The target is the UPF0301 protein RED65_07299 from Bermanella: MDSTSNLKHHLLLAMPSLSDPYFGHSVCYICDHNEQGSMGLVLNKPMGIELTDVLSELDIETDKPIHFPILQGGPVSPEQGFVLYRGSESELQNMVINGDIRLTTSKDILSQLALGSGPDDVRICLGYAGWEAGQLEQELIQNAWLTVPADEELLFHTPMDQMLEKAASRIGVDMSLISGEAGHA

The starting design was a 63-residue minibinder: SEAERKAFPRAAVHILLRRLRRLKESGEDFSDEIEHVEDVLRFLFNGQEDVPEYEEFKALAAQ

Predicted starting complex, target first:
Amino acid sequence: MDSTSNLKHHLLLAMPSLSDPYFGHSVCYICDHNEQGSMGLVLNKPMGIELTDVLSELDIETDKPIHFPILQGGPVSPEQGFVLYRGSESELQNMVINGDIRLTTSKDILSQLALGSGPDDVRICLGYAGWEAGQLEQELIQNAWLTVPADEELLFHTPMDQMLEKAASRIGVDMSLISGEAGHA
Amino acid sequence: SEAERKAFPRAAVHILLRRLRRLKESGEDFSDEIEHVEDVLRFLFNGQEDVPEYEEFKALAAQ
């Protein structure tokens, strides 16, 4: 029997009742979901620095501007980099999430991006979100998250400050109407 | 190597510390940006507080 409630390649949208300082208002992409737990990347919390800033700090010169924001991917292992990208080949060490959507921790992708030869569709994260076995399922039962199937437009072509709203609209949900229930008496 | 893996996040810390210093020294009202930069630095320092950069952060945040 497989784990038929597989949320791999789905977005978790934080419900307004989720008041956690880190995960409030977040959009988290589930990279892996199985009986041992789940792993995801928060995609709408930028650090305010870009890859070109980091490369300059490391004395790595680039020929052209590189405008890839660095994201707070989640509270676990903030020293560990994760790059979500769309690509058709796997010369890099990577995990295929769905179709041509891939995840790598290899620094080689950063070198490719610096040289202008990397994939066009990327999200660069430090840290990740982790759920132990059964934990995500319990949070779903408690209505902490809405789930929406991911697609490349939501992942790579949606402004981060619009991602929560646009993802919710894919399933007919207006998040602003949910938060307007302050008078639930 | 572990040192090579940590170069990227350490670079991010250095960039943000310089930014925080400039914002606090400017004398202008950058309170929203300061709050954001401090929050990101807290995120990056989680579990990494045994470094000199953390002492600099604490001193800046106390201002």
């Amino acid at each position: 029997m497989d784990s038929t409630s597989n949320l791999k390649h789905h977005l978790l949208l934080a419900m307004p009742s989720l008041s956690d300082p880190y995960f409030g208002h977040s959009v988290c992409y589930i990279c892996d979901h199985n009986e041992q737990g789940s792993m995801g990347l928060v995609l709408n919390k930028p650090m305010g620095i870009e890859l070109t800033d980091v490369l300059s700090e490391l004395d790595i010169e680039t020929d052209k501007p590189i405008h890839f924001p660095i994201l707070q991917g989640g509270p676990v292992s903030p020293e560990q980099g994760f790059v979500l990208y769309r690509g058709s080949e796997s010369e890099l060490q990577n995990m295929v999430i769905n179709g041509d959507i891939r995840l790598t921790t290899s620094k080689d992708i950063l070198s490719q991006l610096a040289l202008g030869s990397g994939p066009d569709d990327v999200r660069i994260c430090l840290g990740y979100a982790g759920w132990e076995a059964g934990q995500l399922e319990q949070e779903l039962i408690q209505n902490a998250w809405l789930t929406v199937p991911a697609d490349e437009e939501l992942l790579f072509h949606t402004p981060m400050d619009q991602m929560l709203e646009k993802a919710a609209s894919r399933i007919g949900v207006d998040m602003s109407l949910i938060s307007g229930e302050a008078g639930h008496a | 190597s572990e040192a090579e893996r940590k170069a990227f996040p350490r670079a991010a810390v250095h960039i943000l510390l310089r930014r925080l210093r400039r914002l606090k020294e400017s004398g202008e009202d950058f309170s929203d940006e300061i709050e954001h930069v401090e929050d990101v630095l807290r995120f990056l320092f989680n579990g990494q507080e045994d470094v000199p950069e953390y002492e600099e952060f604490k001193a800046l945040a106390a201002q």

The site combined hydrophobic patches with acidic side chains and exposed loop backbone. From binder helix 1, F8 nestled among target L51, V54, I70, L110 and L126, while A11, I15 and R18 lined the target helix carrying E57. From binder helix 2, H36, V40, F43 and L44 gathered around target M47. Below, residues belong to the binder unless marked as the target's.

Every structure here, and every gain, loss or tie, was computed rather than measured. Each step mutated the reference, meaning the best design up to that point.

## Step 1: E4Q/K6E/R19K

The predicted outcome of E4Q/K6E/R19K for target engagement was a large loss. In helix 1, R19 had hydrogen-bonded to the backbone of target G48, which the shorter lysine only grazed. E6 lost K6's faint contact with target E79, possibly through charge repulsion, while position 4 still brushed target K107. No mutation could be blamed individually.

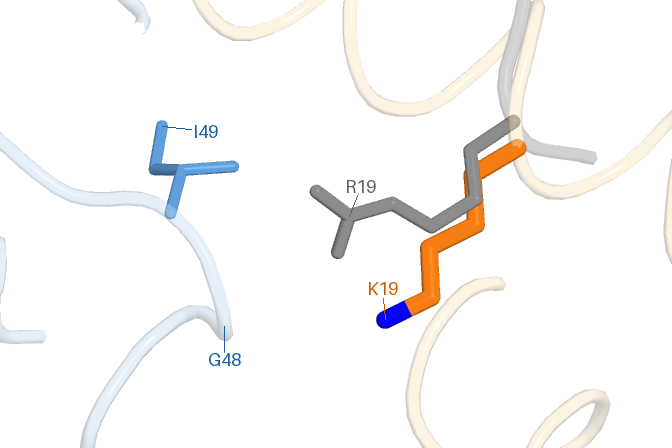
R19K beside target G48 and I49, with the old side chain gray, the new one orange and target residues blue. Dashes in these pictures mark polar contacts in a single prediction; the text follows the consensus of the predictions, so the two can differ.

## Step 2: L16W/R19F

With L16W/R19F applied, predicted binding was sharply reduced. L16 had rested on target I49, and R19 had bonded to target G48. The binder now sat differently, with both aromatics against target M47 and Q72, and W16 also reaching target P78 and L126. The bulky rings may have been incompatible with the original seating.

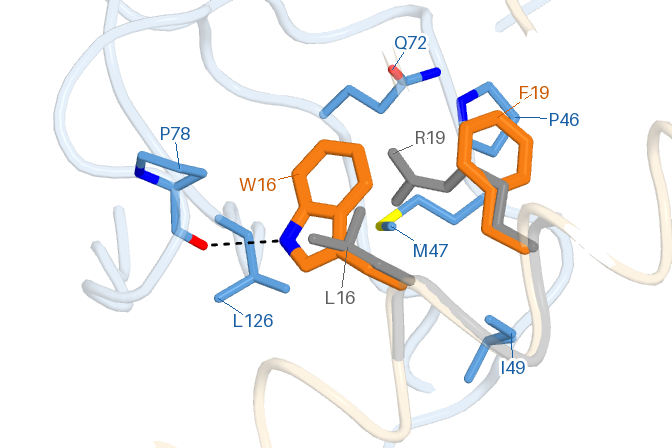
L16W/R19F near target M47, I49, Q72 and P78, with the old binder superimposed on the new pose.

## Step 3: P9K

The P9K variant, modelled with the target, seemed about equal as a binder. Lysine lay against target E79 as the helix 1 proline had, forming no salt bridge despite the opposite charges. New contacts from E4 to target K107 and R5 to target Q80 brought no net benefit, and the reference stayed.

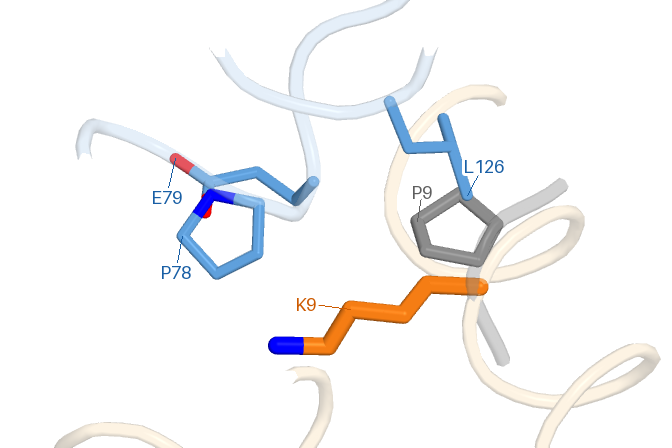
P9K beside target P78, E79 and L126.

## Step 4: H36F

Here H36F was examined, and it enhanced predicted binding. The helix 2 histidine had hydrogen-bonded to the backbone of target P46 and touched target M47. Phenylalanine gave up that bond but covered target M47 and G48, suggesting that nonpolar packing suited this loop better. N46 also gained a hydrogen bond to the backbone of target P75. This variant became the reference.

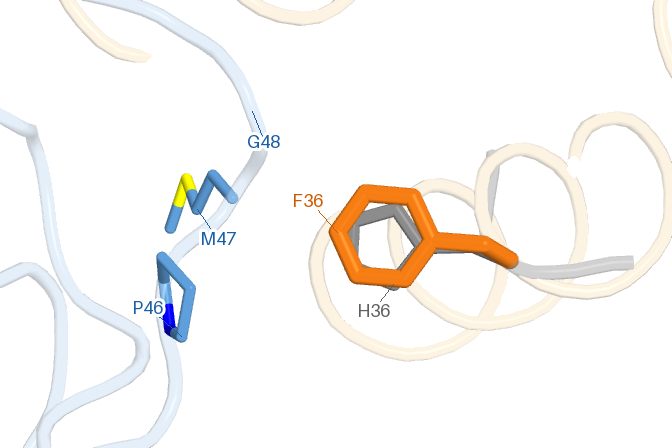
H36F beside target P46, M47 and G48.

## Step 5: P9M/H14R

P9M/H14R on the binder sent computed binding far below the reference. M9 kept the contact with target E79, and R14 formed a salt bridge with target E57, which histidine had only skimmed. However, F8 lost target L110 and N46 lost its hydrogen bond, perhaps outweighing the new charge pair.

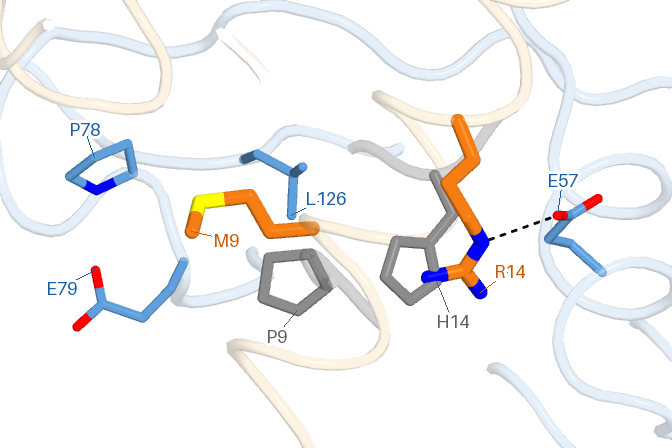
P9M/H14R with target E57, P78 and E79.

## Step 6: R5V/F8W

The predicted affinity conferred by R5V/F8W trailed the reference by a wide margin. R5 had lightly touched target E79 and K107, while F8 had filled the hydrophobic pocket. The variant could not be placed reliably. Tryptophan may have been too large for the pocket, though its effect was not separated from that of R5V.

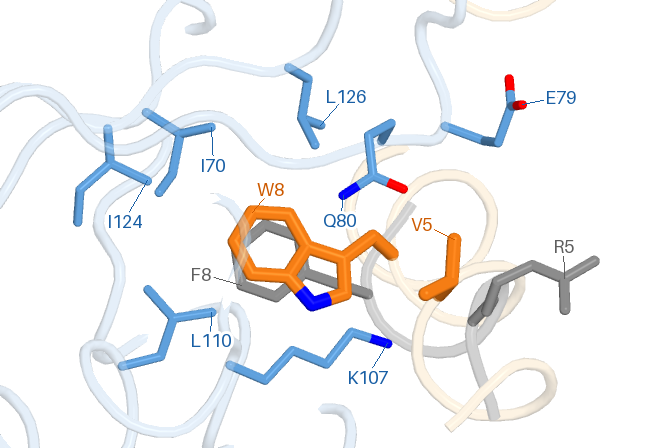
R5V/F8W with target I70, E79, K107, L110 and L126.

## Step 7: A7V/L16N

For A7V/L16N, the computed result was a large loss of engagement. A7 had sat just within reach of target L58, and L16 against target I49. No dependable binding arrangement emerged. Polar asparagine would replace leucine's hydrophobic contact poorly, and both new residues favor helices less than the originals.

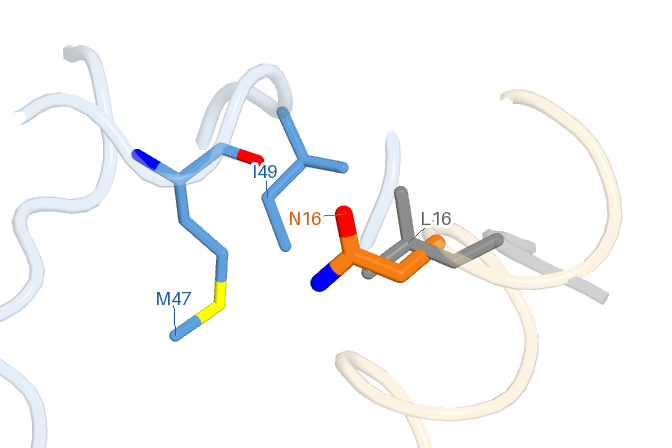
L16N beside target M47 and I49.

## Step 8: R5E/V40I/N46H

With R5E/V40I/N46H in place, binding was expected to be much reduced. In helix 2, I40 kept target M47 and added target Q72, but F36 lost target G48. The loop histidine lacked N46's bond to target P75, and E5 made no lasting contact, possibly repelled by target E79. Any of these changes could have contributed.

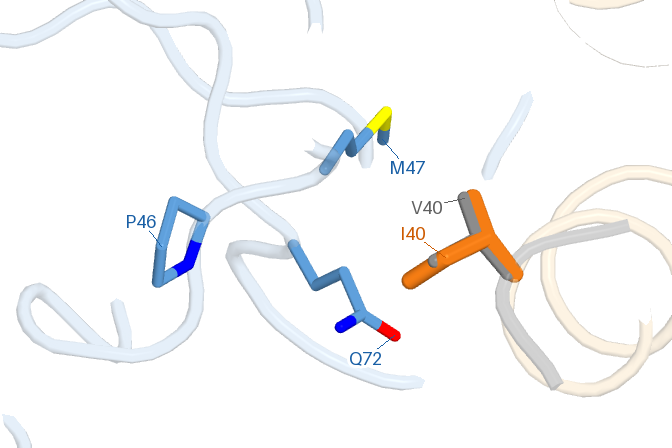
V40I beside target P46, M47 and Q72.

## Step 9: A11E

Modelled in complex, the A11E variant appeared a far weaker binder. Alanine had fitted against target E57 and L58, and with glutamate the binder found no convincing placement. A longer, negative side chain probably both crowded the target helix and repelled its glutamate.

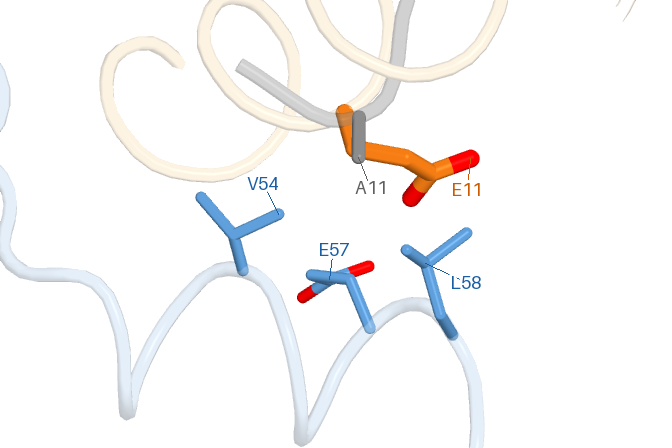
A11E beside target V54, E57 and L58.

## Step 10: A3E/P9M

A3E/P9M was examined next, and modelled binding was enhanced. Methionine extended position 9's packing from target E79 to target P78, which F43 ceased to touch. Position 3 had no stable contact before or after. The flexible methionine plausibly suited this loop, but it had also featured in the step 5 loss, so the credit remained shared. Both mutations were carried forward.

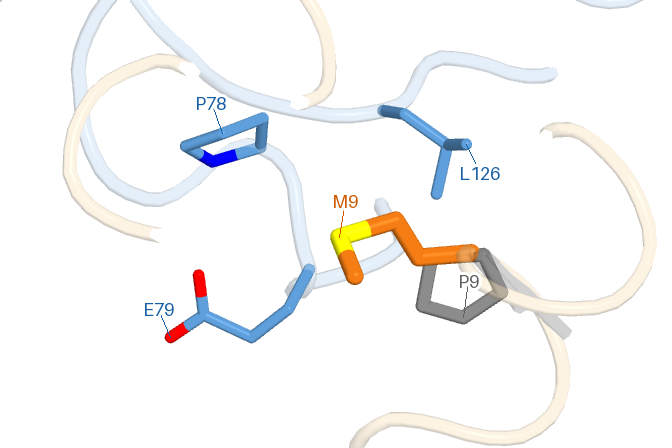
P9M beside target P78, E79 and L126.

## Step 11: K6R/F43V/Q48R

K6R/F43V/Q48R brought predicted binding steeply down against the reference. F43 had spanned target Y22, M47, Q72 and G74, whereas the small valine reached only the tyrosine. K6 and loop residue Q48 had both contacted target E79, Q48 through a hydrogen bond, and neither arginine held on. Lost aromatic coverage and lost polar contacts were both plausible causes.

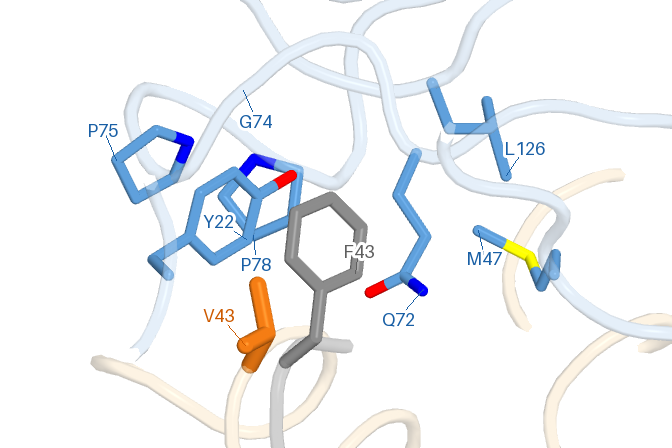
F43V among target Y22, M47, Q72 and G74.

## Step 12: A7S/H14D/R19S

The affinity computed for A7S/H14D/R19S fell far short of the reference. The modelled complex was too uncertain to read new contacts from. Serine was probably too short to replace R19's bond to target G48, aspartate risked repelling target E57, and S7 added polarity near target L58.

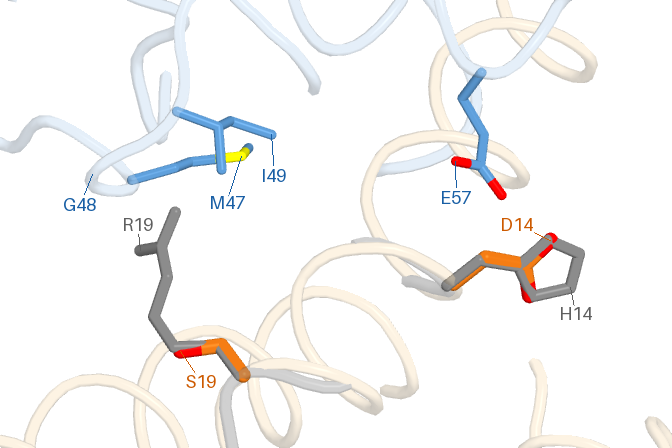
H14D/R19S near target G48 and E57, with the variant superimposed on the earlier design's pose.

## Step 13: H14R

The modelled outcome of H14R alone was a large loss in binding. As in step 5, a glancing contact with target E57 became a salt bridge. E4 also paired with target K107, but F8 lost target I70, F43 lost target M47, and N46 lost its bond to target P75. The charge pairs seemingly came at the expense of fit elsewhere.

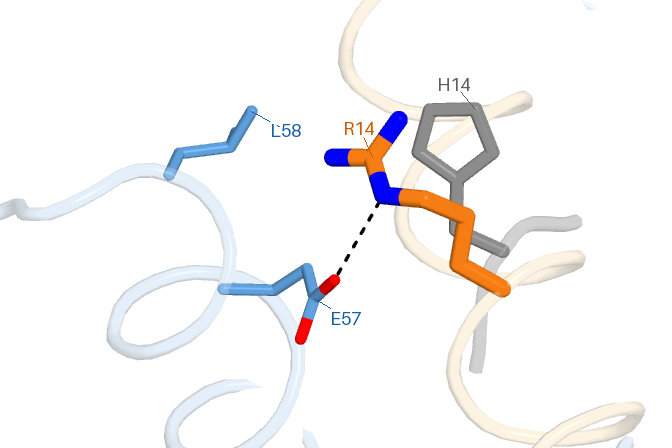
H14R beside target E57 and L58.

## Step 14: E2D/H14R/Q48N

With E2D/H14R/Q48N applied, predicted binding was enhanced. R14 again bridged to target E57, but this time the other contacts survived and F43 regained target P78. The shorter N48 preserved glutamine's hydrogen bond and packing with target E79, and position 2 stayed off the interface. Since H14R alone had been harmful, one or both companions apparently mattered, though the contacts did not show how. All three entered the reference.

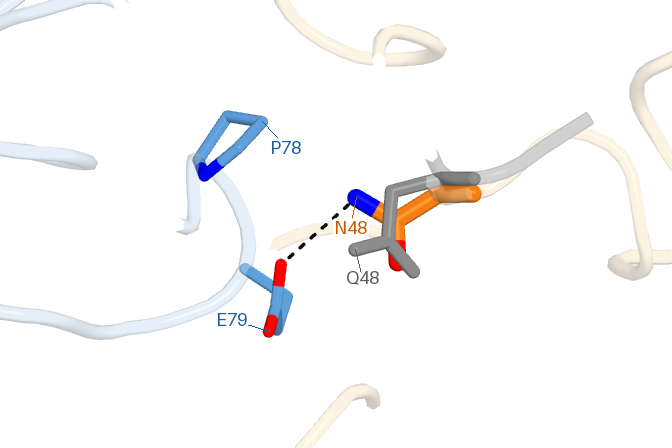
Q48N beside target P78 and E79.

## Step 15: R14H

The R14H variant, modelled with the target, seemed little different as a binder. Histidine still lay against target E57, with a hydrogen bond replacing the salt bridge. This reversal suggested that arginine had not driven the previous gain. The reference kept R14.

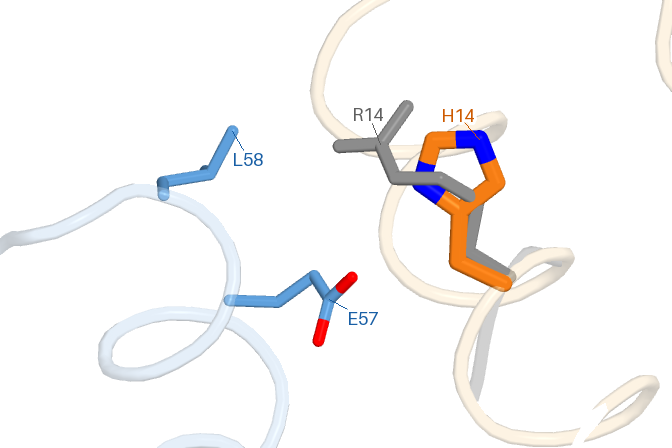
R14H beside target E57 and L58.

## Step 16: F8M/I15N/R18K

Here F8M/I15N/R18K was examined, and it greatly diminished predicted binding. F8 had occupied the pocket, I15 had covered target D53, V54 and E57, and R18 had formed a salt bridge with target E57. No trustworthy complex was obtained. Losing the ring, making position 15 polar and shortening the cation could each have loosened helix 1's hold.

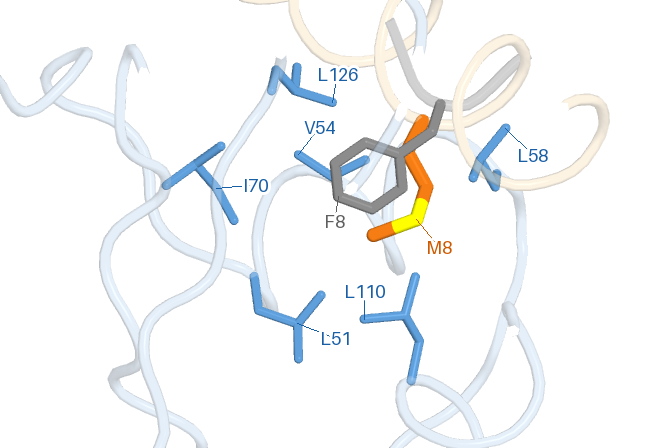
F8M among target L51, V54, I70, L110 and L126, with the variant superimposed on the earlier design's pose.

## The resulting design

The best design came from step 14: SDEERKAFMRAAVRILLRRLRRLKESGEDFSDEIEFVEDVLRFLFNGNEDVPEYEEFKALAAQ

It carried E2D/A3E/P9M/H14R/H36F/Q48N and was predicted to bind far better than the start, with a confidently modelled interface.

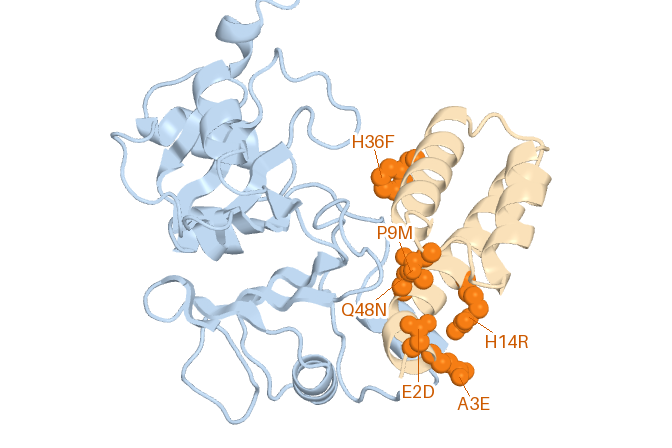
The whole final complex, with the target pale blue, the binder pale orange and side chains that differ from the start as orange spheres.

On helix 1, the predictions favored phenylalanine at 8 for the hydrophobic pocket, a small residue at 11, aliphatic side chains at 15 and 16, and arginines at 18 and 19 for target E57 and the target G48 backbone. Of these, only position 11 was tested alone. On helix 2, they favored a nonpolar cluster of F36, V40, F43 and L44 around target M47, with H36F the one gain traced to a single mutation. Loop amides at 46 and 48 supplied hydrogen bonds to target P75 and E79, while positions 9 and 14 accepted alternatives depending on context.

The predictions argued against acidic residues facing target E57, and against combinations that enlarged positions 8 or 16, made 15 or 16 polar, replaced R19 or shrank F43. They also disfavored an added salt bridge when it came with poorer hydrophobic packing.